The starting design is a 123-residue nanobody (VHH) with no reliably predicted position on its target, the molybdopterin synthase sulfur carrier subunit from Alphaproteobacteria.

Target sequence: MVAVTLWSSLTRFTDGAREVEVQADTVGGVLDGLVADYPGLKPILDSGVSVVVDGEVAPNRHAPVPEGAEVYLMQRLKGG

Starting nanobody: QVQLVESGGGLVQAGGSLRLSCAASGRGAFFINMAWFRQAPGKEREFVAAVNILGVTNYADSVKGRFTISRDNAKNTVFLQMNSLKPEDTAVYYCAAAKHYDDPYDEGTYDYWGQGTQVTVSS

Co-folded model of the target and the binder:
Amino acid sequence: MVAVTLWSSLTRFTDGAREVEVQADTVGGVLDGLVADYPGLKPILDSGVSVVVDGEVAPNRHAPVPEGAEVYLMQRLKGG
Amino acid sequence: QVQLVESGGGLVQAGGSLRLSCAASGRGAFFINMAWFRQAPGKEREFVAAVNILGVTNYADSVKGRFTISRDNAKNTVFLQMNSLKPEDTAVYYCAAAKHYDDPYDEGTYDYWGQGTQVTVSS
Repeated sequence: MVAVTLWSSLTRFTDGAREVEVQADTVGGVLDGLVADYPGLKPILDSGVSVVVDGEVAPNRHAPVPEGAEVYLMQRLKGG
Repeated sequence: QVQLVESGGGLVQAGGSLRLSCAASGRGAFFINMAWFRQAPGKEREFVAAVNILGVTNYADSVKGRFTISRDNAKNTVFLQMNSLKPEDTAVYYCAAAKHYDDPYDEGTYDYWGQGTQVTVSS
């Protein structure tokens, strides 16, 4: 299980939770697990997000997510 | 366990420059947002500048063009380069940080705070 921290506006899709747990070992697995548990997130995640794993921005869906990693979602940045 | 320690404050003449640093230490001391706030005597604390882990910056209108925020993610350190300082910049400057992506202007979104460093700008 890894804990995933969401930005505040996403909490309307997670019953108010800012942090949710998913079982995954890759960034893609994290995103897929989030959609499986909270289907309302799918359009937002499909539009593109940045994923930070243990303080580093993940380059793609294949990036590893170690057990106990700190995972953060960020809005995709378009000039601010 | 996580501590933010500011440094670089002091007394400077108007028109001068100072560079503030804030080092985060302790287990899990990396942050999504890092920011500077300031509080002048008799005033409410106000936002100065923020930078997120992706390098996106935000500034208060009163400091745009004079102050530059930057960060060194490897050292978990945020900097504030303050140029063209004015007496109204006199304040205690606080480092703030959050482990989540939220509104960078809202002090309520920052969970970690330093003790502050005094900046005094004389005329």

All structures and binding outcomes here are computed, not measured. Numbering runs sequentially along each chain and follows no antibody scheme. Each step mutates the template, the best nanobody so far, in its binding loops CDR1, CDR2 and CDR3. Residues belong to the binder unless marked as the target's.

## Step 1: Positions 54, 99, 102

Judge the L54→Q + K99→R + D102→Q variant: does predicted binding drop?

Result: Yes, it drops. CDR2 trades a hydrophobic leucine for a polar amide, while CDR3 keeps a positive charge and loses a negative one. Neither design has a dependable pose, so contacts cannot explain the decline.

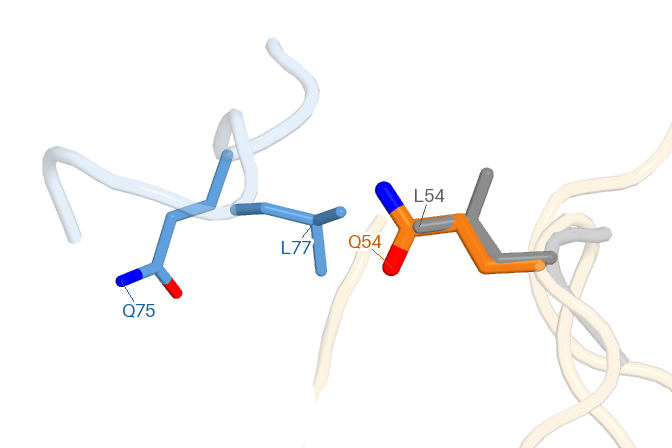
L54→Q near target Q75 and L77, with the old binder laid onto the new pose; old side chains are gray, new ones orange and target residues blue. Throughout, dashed lines are the polar contacts of just the one model drawn; some don't hold up in repeat predictions, and the text doesn't count them.

## Step 2: Positions 54, 100

Is L54→Y + H100→M predicted to bind more strongly?

Result: No, it appears to bind more weakly. An aromatic ring in CDR2 and a flexible, nonpolar methionine in CDR3 leave the nanobody's placement unresolved.

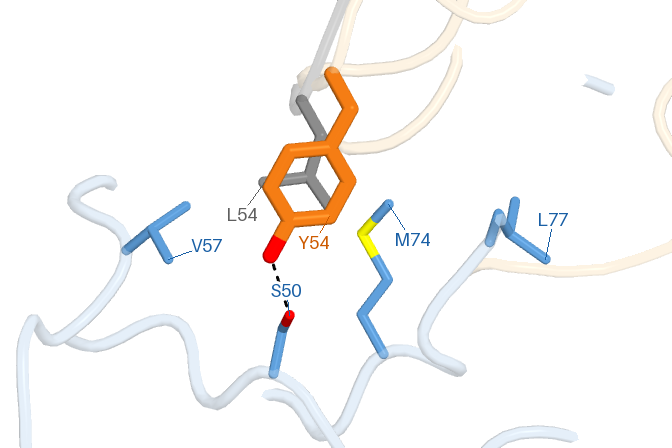
L54→Y with target S50, V57, M74 and L77.

## Step 3: Positions 100, 102

Pick the word for the predicted binding of H100→W + D102→Y: stronger or weaker?

Result: Weaker. Large aromatics offer CDR3 more surface to bury, but no clear interface emerges. The starting design remains the template.

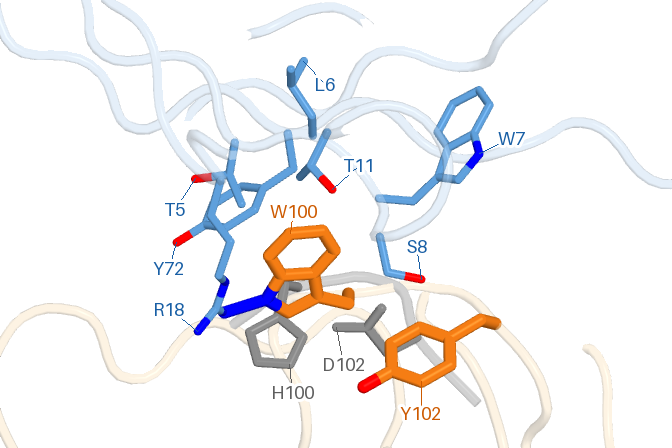
H100→W + D102→Y with target W7, S8, R18 and Y72.

## Step 4: Positions 52, 57, 101

Does N52→D + T57→Y + Y101→N gain or lose predicted affinity?

Result: It gains affinity and becomes the template. A defined pose now appears. In CDR2, D52 rests against target M74, and Y57 forms a backbone-to-backbone hydrogen bond with target G80. In CDR3, N101 lies against target M74, Q75 and L77. Its side chain hydrogen-bonds to the backbone of target Q75, and its backbone to that residue's side chain. A small amide that both donates and accepts hydrogen bonds plausibly suits this spot, though the mutations share the credit.

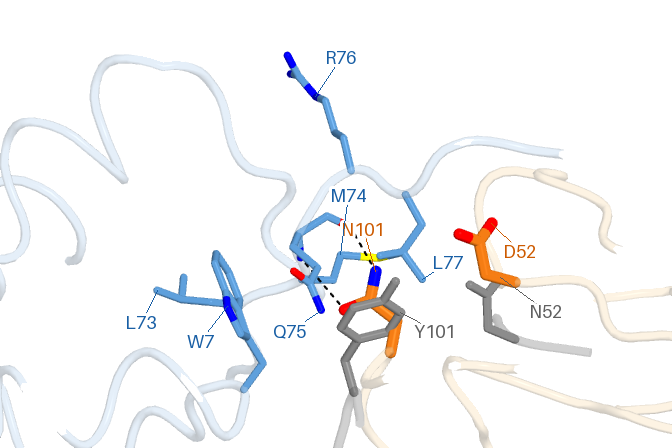
Y101→N + N52→D with target M74, Q75 and L77.

## Step 5: Positions 54, 101

Does L54→N + N101→L tend to improve or spoil modelled binding?

Result: It spoils it badly, and the pose becomes uncertain. In the template, L54 of CDR2 covers the hydrophobic target residues V57 and M74. The variant puts an amide there and removes the hydrogen-bonding amide at 101, so both sites are probably mismatched.

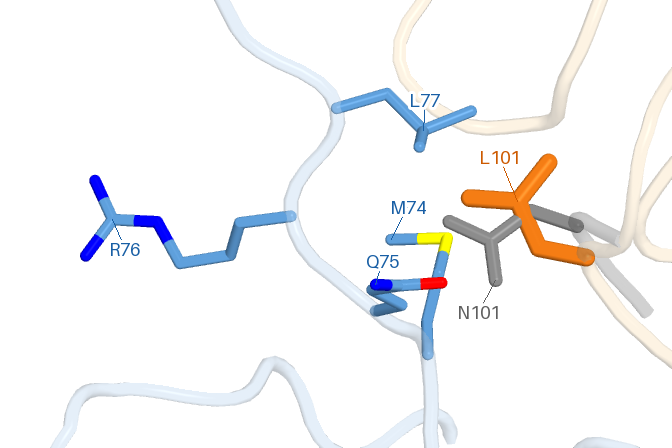
N101→L with target M74, Q75, R76 and L77.

## Step 6: Positions 30, 58, 104

Should F30→I + N58→S + P104→K be a priority when choosing binders to make?

Result: No; predicted binding falls. In the template, F30 of CDR1 lies against target G55 and Y72, N58 of CDR2 hydrogen-bonds to the target G80 backbone, and P104 of CDR3 grazes target L77. Losing the ring or shortening residue 58 could matter, but the variant cannot be placed well enough to tell.

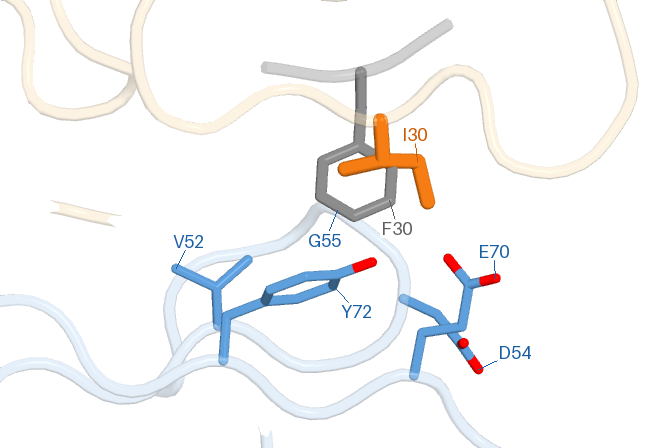
F30→I with target V52, G55 and Y72.

## Step 7: Positions 30, 52, 101

Judge F30→G + D52→S + N101→H: does computed binding drop?

Result: Yes, it drops, leaving no settled pose. Glycine removes the ring that meets target Y72, serine offers target M74 less surface, and histidine may not reproduce asparagine's hydrogen-bond geometry with target Q75. Any of these could contribute.

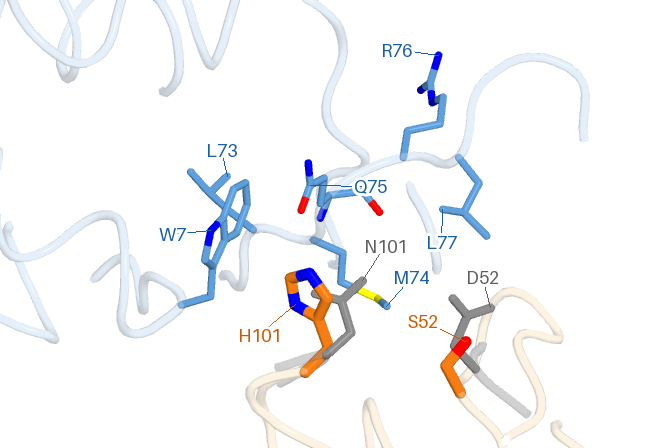
N101→H + D52→S with target M74, Q75 and L77.

## Step 8: Positions 32, 52, 57

Is I32→V + D52→N + Y57→T predicted to bind more strongly?

Result: No, it appears to bind far more weakly, and its placement is unclear. I32 of CDR1 nestles against target V52, Y72 and M74, a hydrophobic patch that valine may fill less well. The other mutations restore starting residues, so keeping N101 does not by itself guarantee the interface.

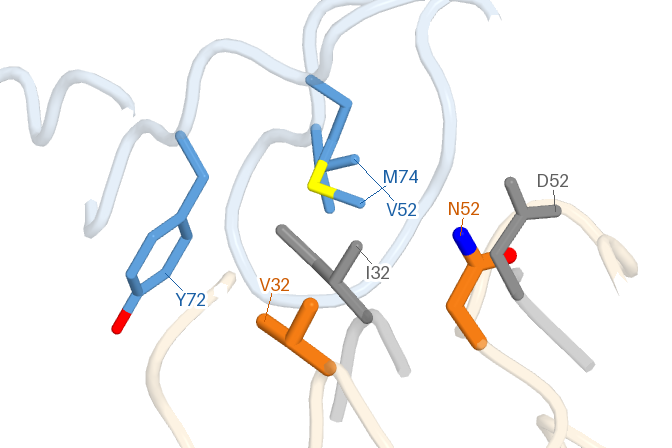
I32→V + D52→N with target V52, Y72 and M74.

## Step 9: Positions 58, 59, 101

Which word fits the modelled binding of N58→D + Y59→F + N101→F: stronger or weaker?

Result: Weaker, with no trustworthy pose. In the template's CDR2, N58 contacts target G79 and G80, while Y59 only brushes the latter. Aspartate cannot donate asparagine's side-chain hydrogen bond, and phenylalanine at 101 has no polar group for target Q75, so lost hydrogen bonds are a plausible cause.

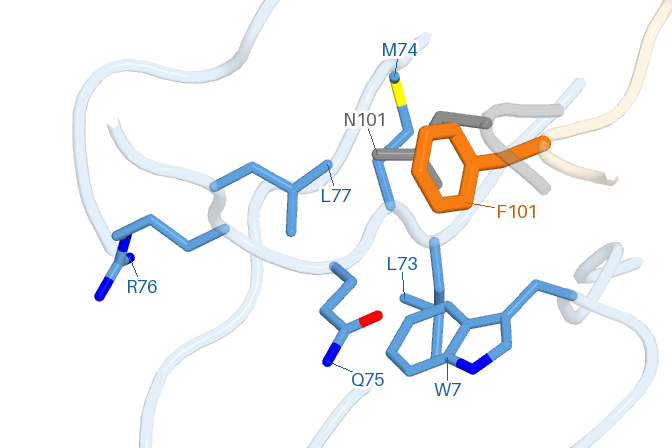
N101→F with target W7, M74, Q75 and L77.

## Step 10: Positions 32, 53, 104

Does I32→F + I53→M + P104→F gain or lose predicted affinity?

Result: It loses a great deal, along with its defined pose. I32 and CDR2's I53 share target V52 and M74, with I53 also reaching target V57. A ring and a longer chain may crowd this patch, while F104 adds bulk where proline only skims target L77.

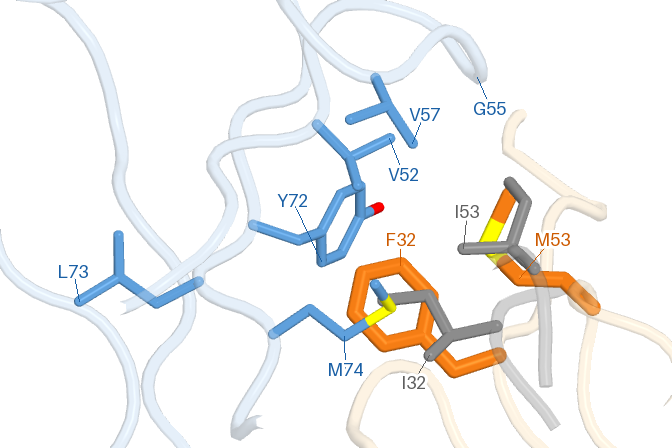
I32→F + I53→M with target V52, V57, Y72 and M74.

## Step 11: Positions 30, 57

Is F30→L + Y57→P expected to improve or spoil binding?

Result: It tends to spoil it, and the pose is unresolved. Leucine stays hydrophobic but offers target G55 and Y72 no flat ring. Proline restricts the backbone and lacks an amide hydrogen, which may disturb residue 57's backbone pairing with target G80.

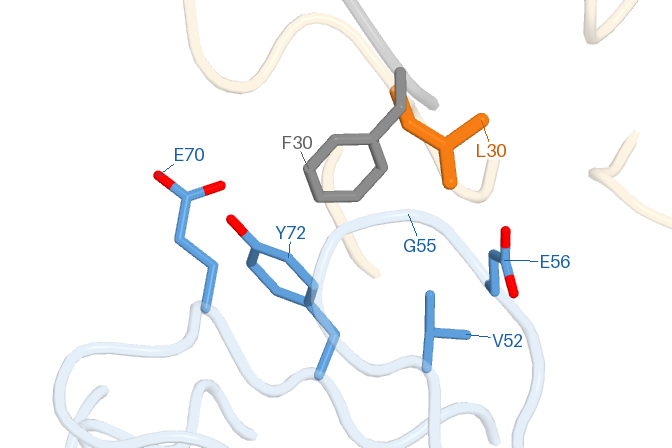
F30→L with target V52, G55 and Y72.

## Step 12: Positions 30, 54, 56

Does F30→E + L54→V + V56→M deserve priority?

Result: No; predicted binding falls. Glutamate puts a charge where F30 meets target Y72, valine shortens the reach toward target V57 and M74, and methionine enlarges a CDR2 residue lightly touching target L77, K78 and G79. Without a firm pose, these remain possible causes only.

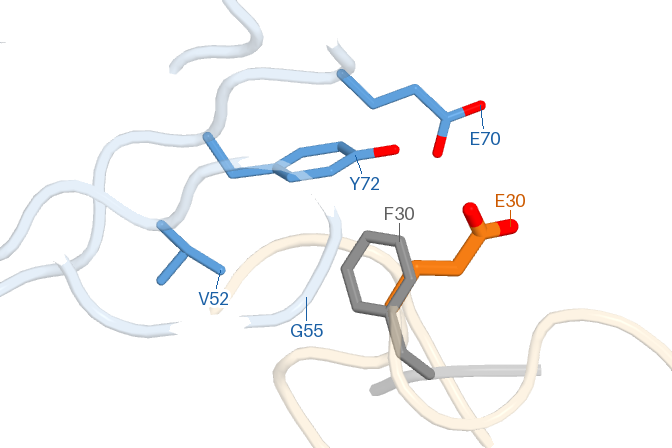
F30→E with target V52, G55, E70 and Y72.

## Step 13: Positions 54, 100

Judge L54→I + H100→V: does predicted binding drop?

Result: No, it climbs, and this variant becomes the template. I54 keeps leucine's contacts with target V57 and M74. In CDR3, H100 only grazes target R18, whereas V100 sits against target W7. Improved hydrophobic packing from either mutation may outweigh the accompanying loss of a salt bridge between D102 and target R18.

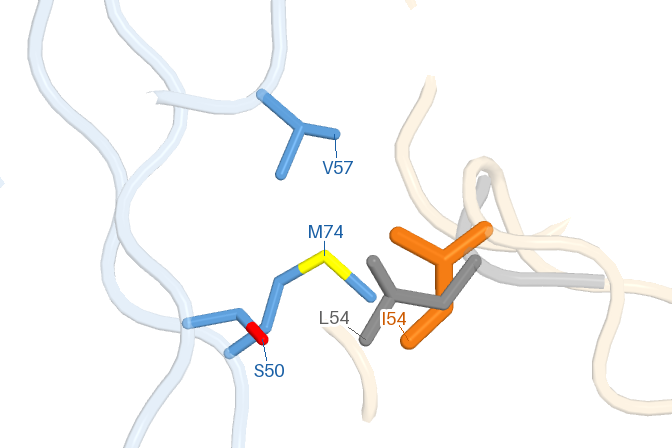
L54→I with target S50, V57 and M74.

## Step 14: Positions 32, 56, 101

Is I32→E + V56→A + N101→K predicted to bind more strongly?

Result: No, it appears to bind far more weakly, without a reliable pose. Charges replace I32, which covers target V52 and M74, and N101, which hydrogen-bonds with target Q75. Burying unpaired charges is costly, and seems a likelier cause than trimming the marginal contact at V56.

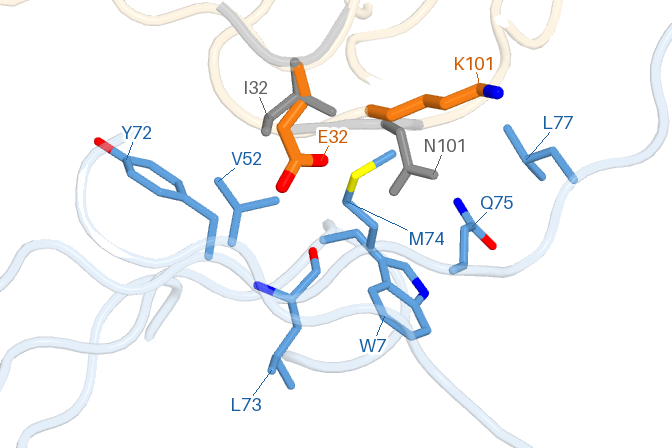
I32→E + N101→K laid onto the earlier design's pose, with target V52, Y72, M74 and Q75.

## Step 15: Positions 30, 52, 105

Pick the word for the computed binding of F30→W + D52→E + Y105→D: stronger or weaker?

Result: Much weaker, and the placement becomes doubtful. The template's F30 fits against target V52, G55 and Y72, and D52 against target M74, so larger replacements may overfill these sites. CDR3 also gains a negative charge where Y105 brushes target G80.

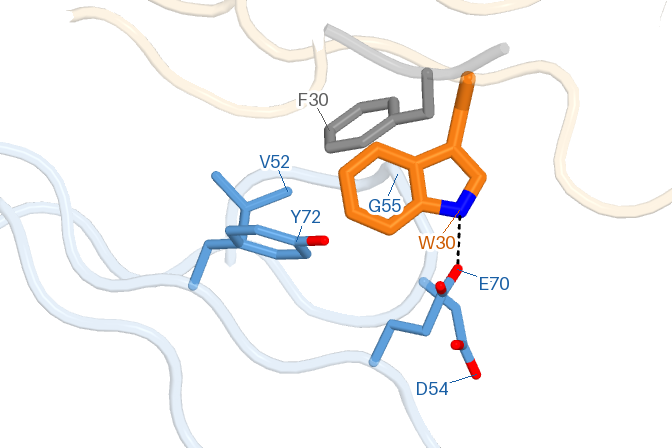
F30→W with target V52, G55 and Y72.

## Step 16: Positions 33, 56, 105

Does N33→S + V56→G + Y105→P gain or lose predicted affinity?

Result: It gains a great deal and is carried forward as the template. The mutated residues themselves touch little. Residue 33 in CDR1 has no consistent contact before or after, G56 skims the target's L77–G80 tail, and P105 gives up tyrosine's faint contact with target G80.

Their neighbours change more. Y57 shifts its backbone hydrogen bond from target G80 to target K78 and also lies against that lysine, while I54 reaches target G80. N58 loses its hydrogen bond to target G80, and N101 its packing against target Q75. Glycine's small size and flexibility may let the tail settle differently along CDR2, but no mutation is tested alone.

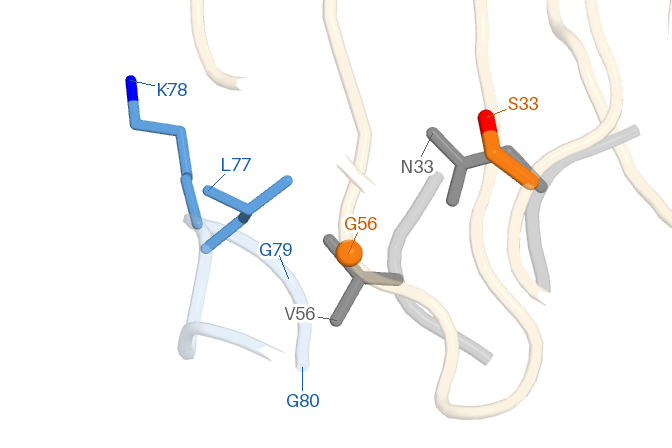
V56→G + N33→S with target L77, K78, G79 and G80.

## Step 17: Positions 32, 107

Does I32→L + E107→P tend to improve or spoil modelled binding?

Result: It spoils it severely, leaving no clear pose. Leucine matches isoleucine in size but branches differently, and may fit target V52, Y72 and M74 poorly. E107 makes no lasting target contact, although proline there could reshape CDR3.

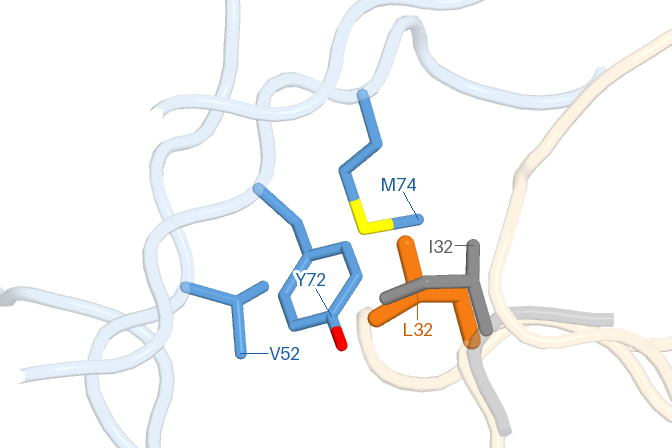
I32→L with target V52, Y72 and M74.

## Step 18: Positions 32, 106, 111

Should I32→L + D106→S + D111→E be prioritized?

Result: No; predicted binding falls sharply, and the pose is again uncertain. Neither CDR3 aspartate consistently touches the target. The mutation shared with step 17 is I32→L, which suggests, without proving, that shape matters against target V52, Y72 and M74.

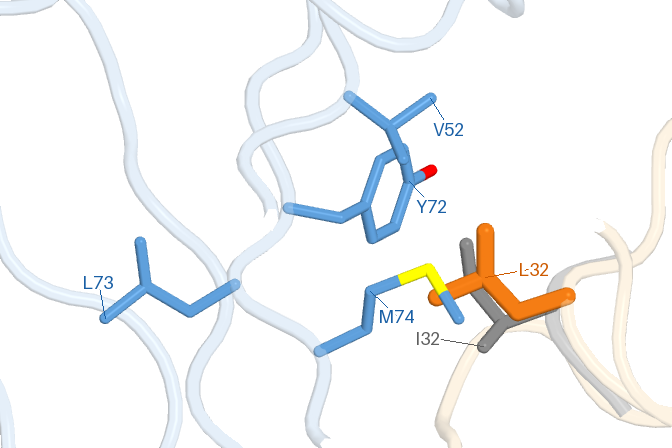
I32→L with target V52, Y72, L73 and M74.

## Step 19: Positions 98, 111

Judge A98→G + D111→E: does predicted binding drop?

Result: No, it climbs, making this the template. These positions lie at opposite ends of CDR3 and have no persistent target contact before or after. Contacts therefore do not explain the gain, though altered loop flexibility might. The presence of D111→E here also makes it a less likely culprit in step 18.

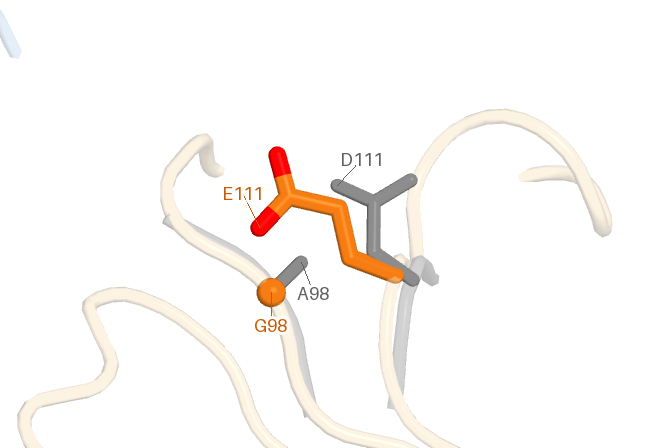
D111→E + A98→G, with no target residue close enough to draw.

## What this target wants

The best design comes from step 19 and is predicted to bind far better than the start, through a well-defined interface. It carries N33→S + N52→D + L54→I + V56→G + T57→Y + A98→G + H100→V + Y101→N + Y105→P + D111→E.

Final sequence: QVQLVESGGGLVQAGGSLRLSCAASGRGAFFISMAWFRQAPGKEREFVAAVDIIGGYNYADSVKGRFTISRDNAKNTVFLQMNSLKPEDTAVYYCAAGKVNDDPPDEGTYEYWGQGTQVTVSS

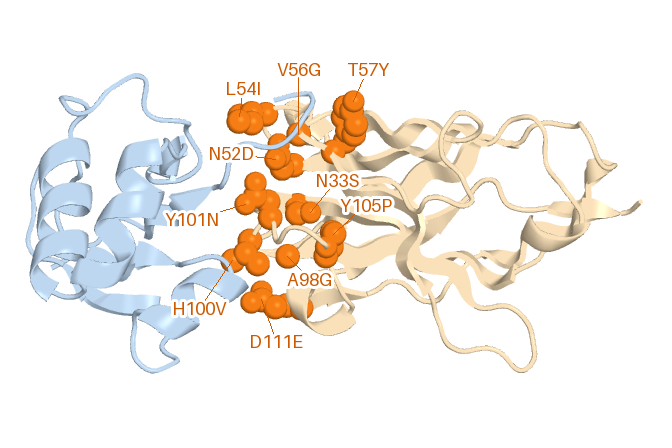
The whole final complex, with the target pale blue, the binder pale orange and side chains that differ from the start as orange spheres.

The predictions favor closely fitted hydrophobic side chains over the target's strand residues V52, Y72 and M74 and nearby G55 and V57. Binder F30, I32, I53 and I54 cover this surface, with D52 also against target M74. Phenylalanine at 30 and isoleucine at 32 look especially worth keeping: every variant replacing either fares worse, although each carries other mutations too.

In CDR3, they favor a small amide at 101 to hydrogen-bond with target Q75, and a compact hydrophobic residue at 100 against target W7. Around these, K99 rests on target Y72, D102 hydrogen-bonds to both the side chain and backbone of target S8, and D103 meets target L77. Along the target's tail, they favor a backbone at 57 that is free to pair with target K78, beside a glycine at 56. That glycine is supported only together with S33 and P105, as G98 is only with E111.

The predictions argue against charges or polar amides in place of the hydrophobic contacts, extra bulk at 30, 32, 52 or 53, proline at 57, and replacing N101. Even swaps as mild as valine or leucine for I32 deserve caution.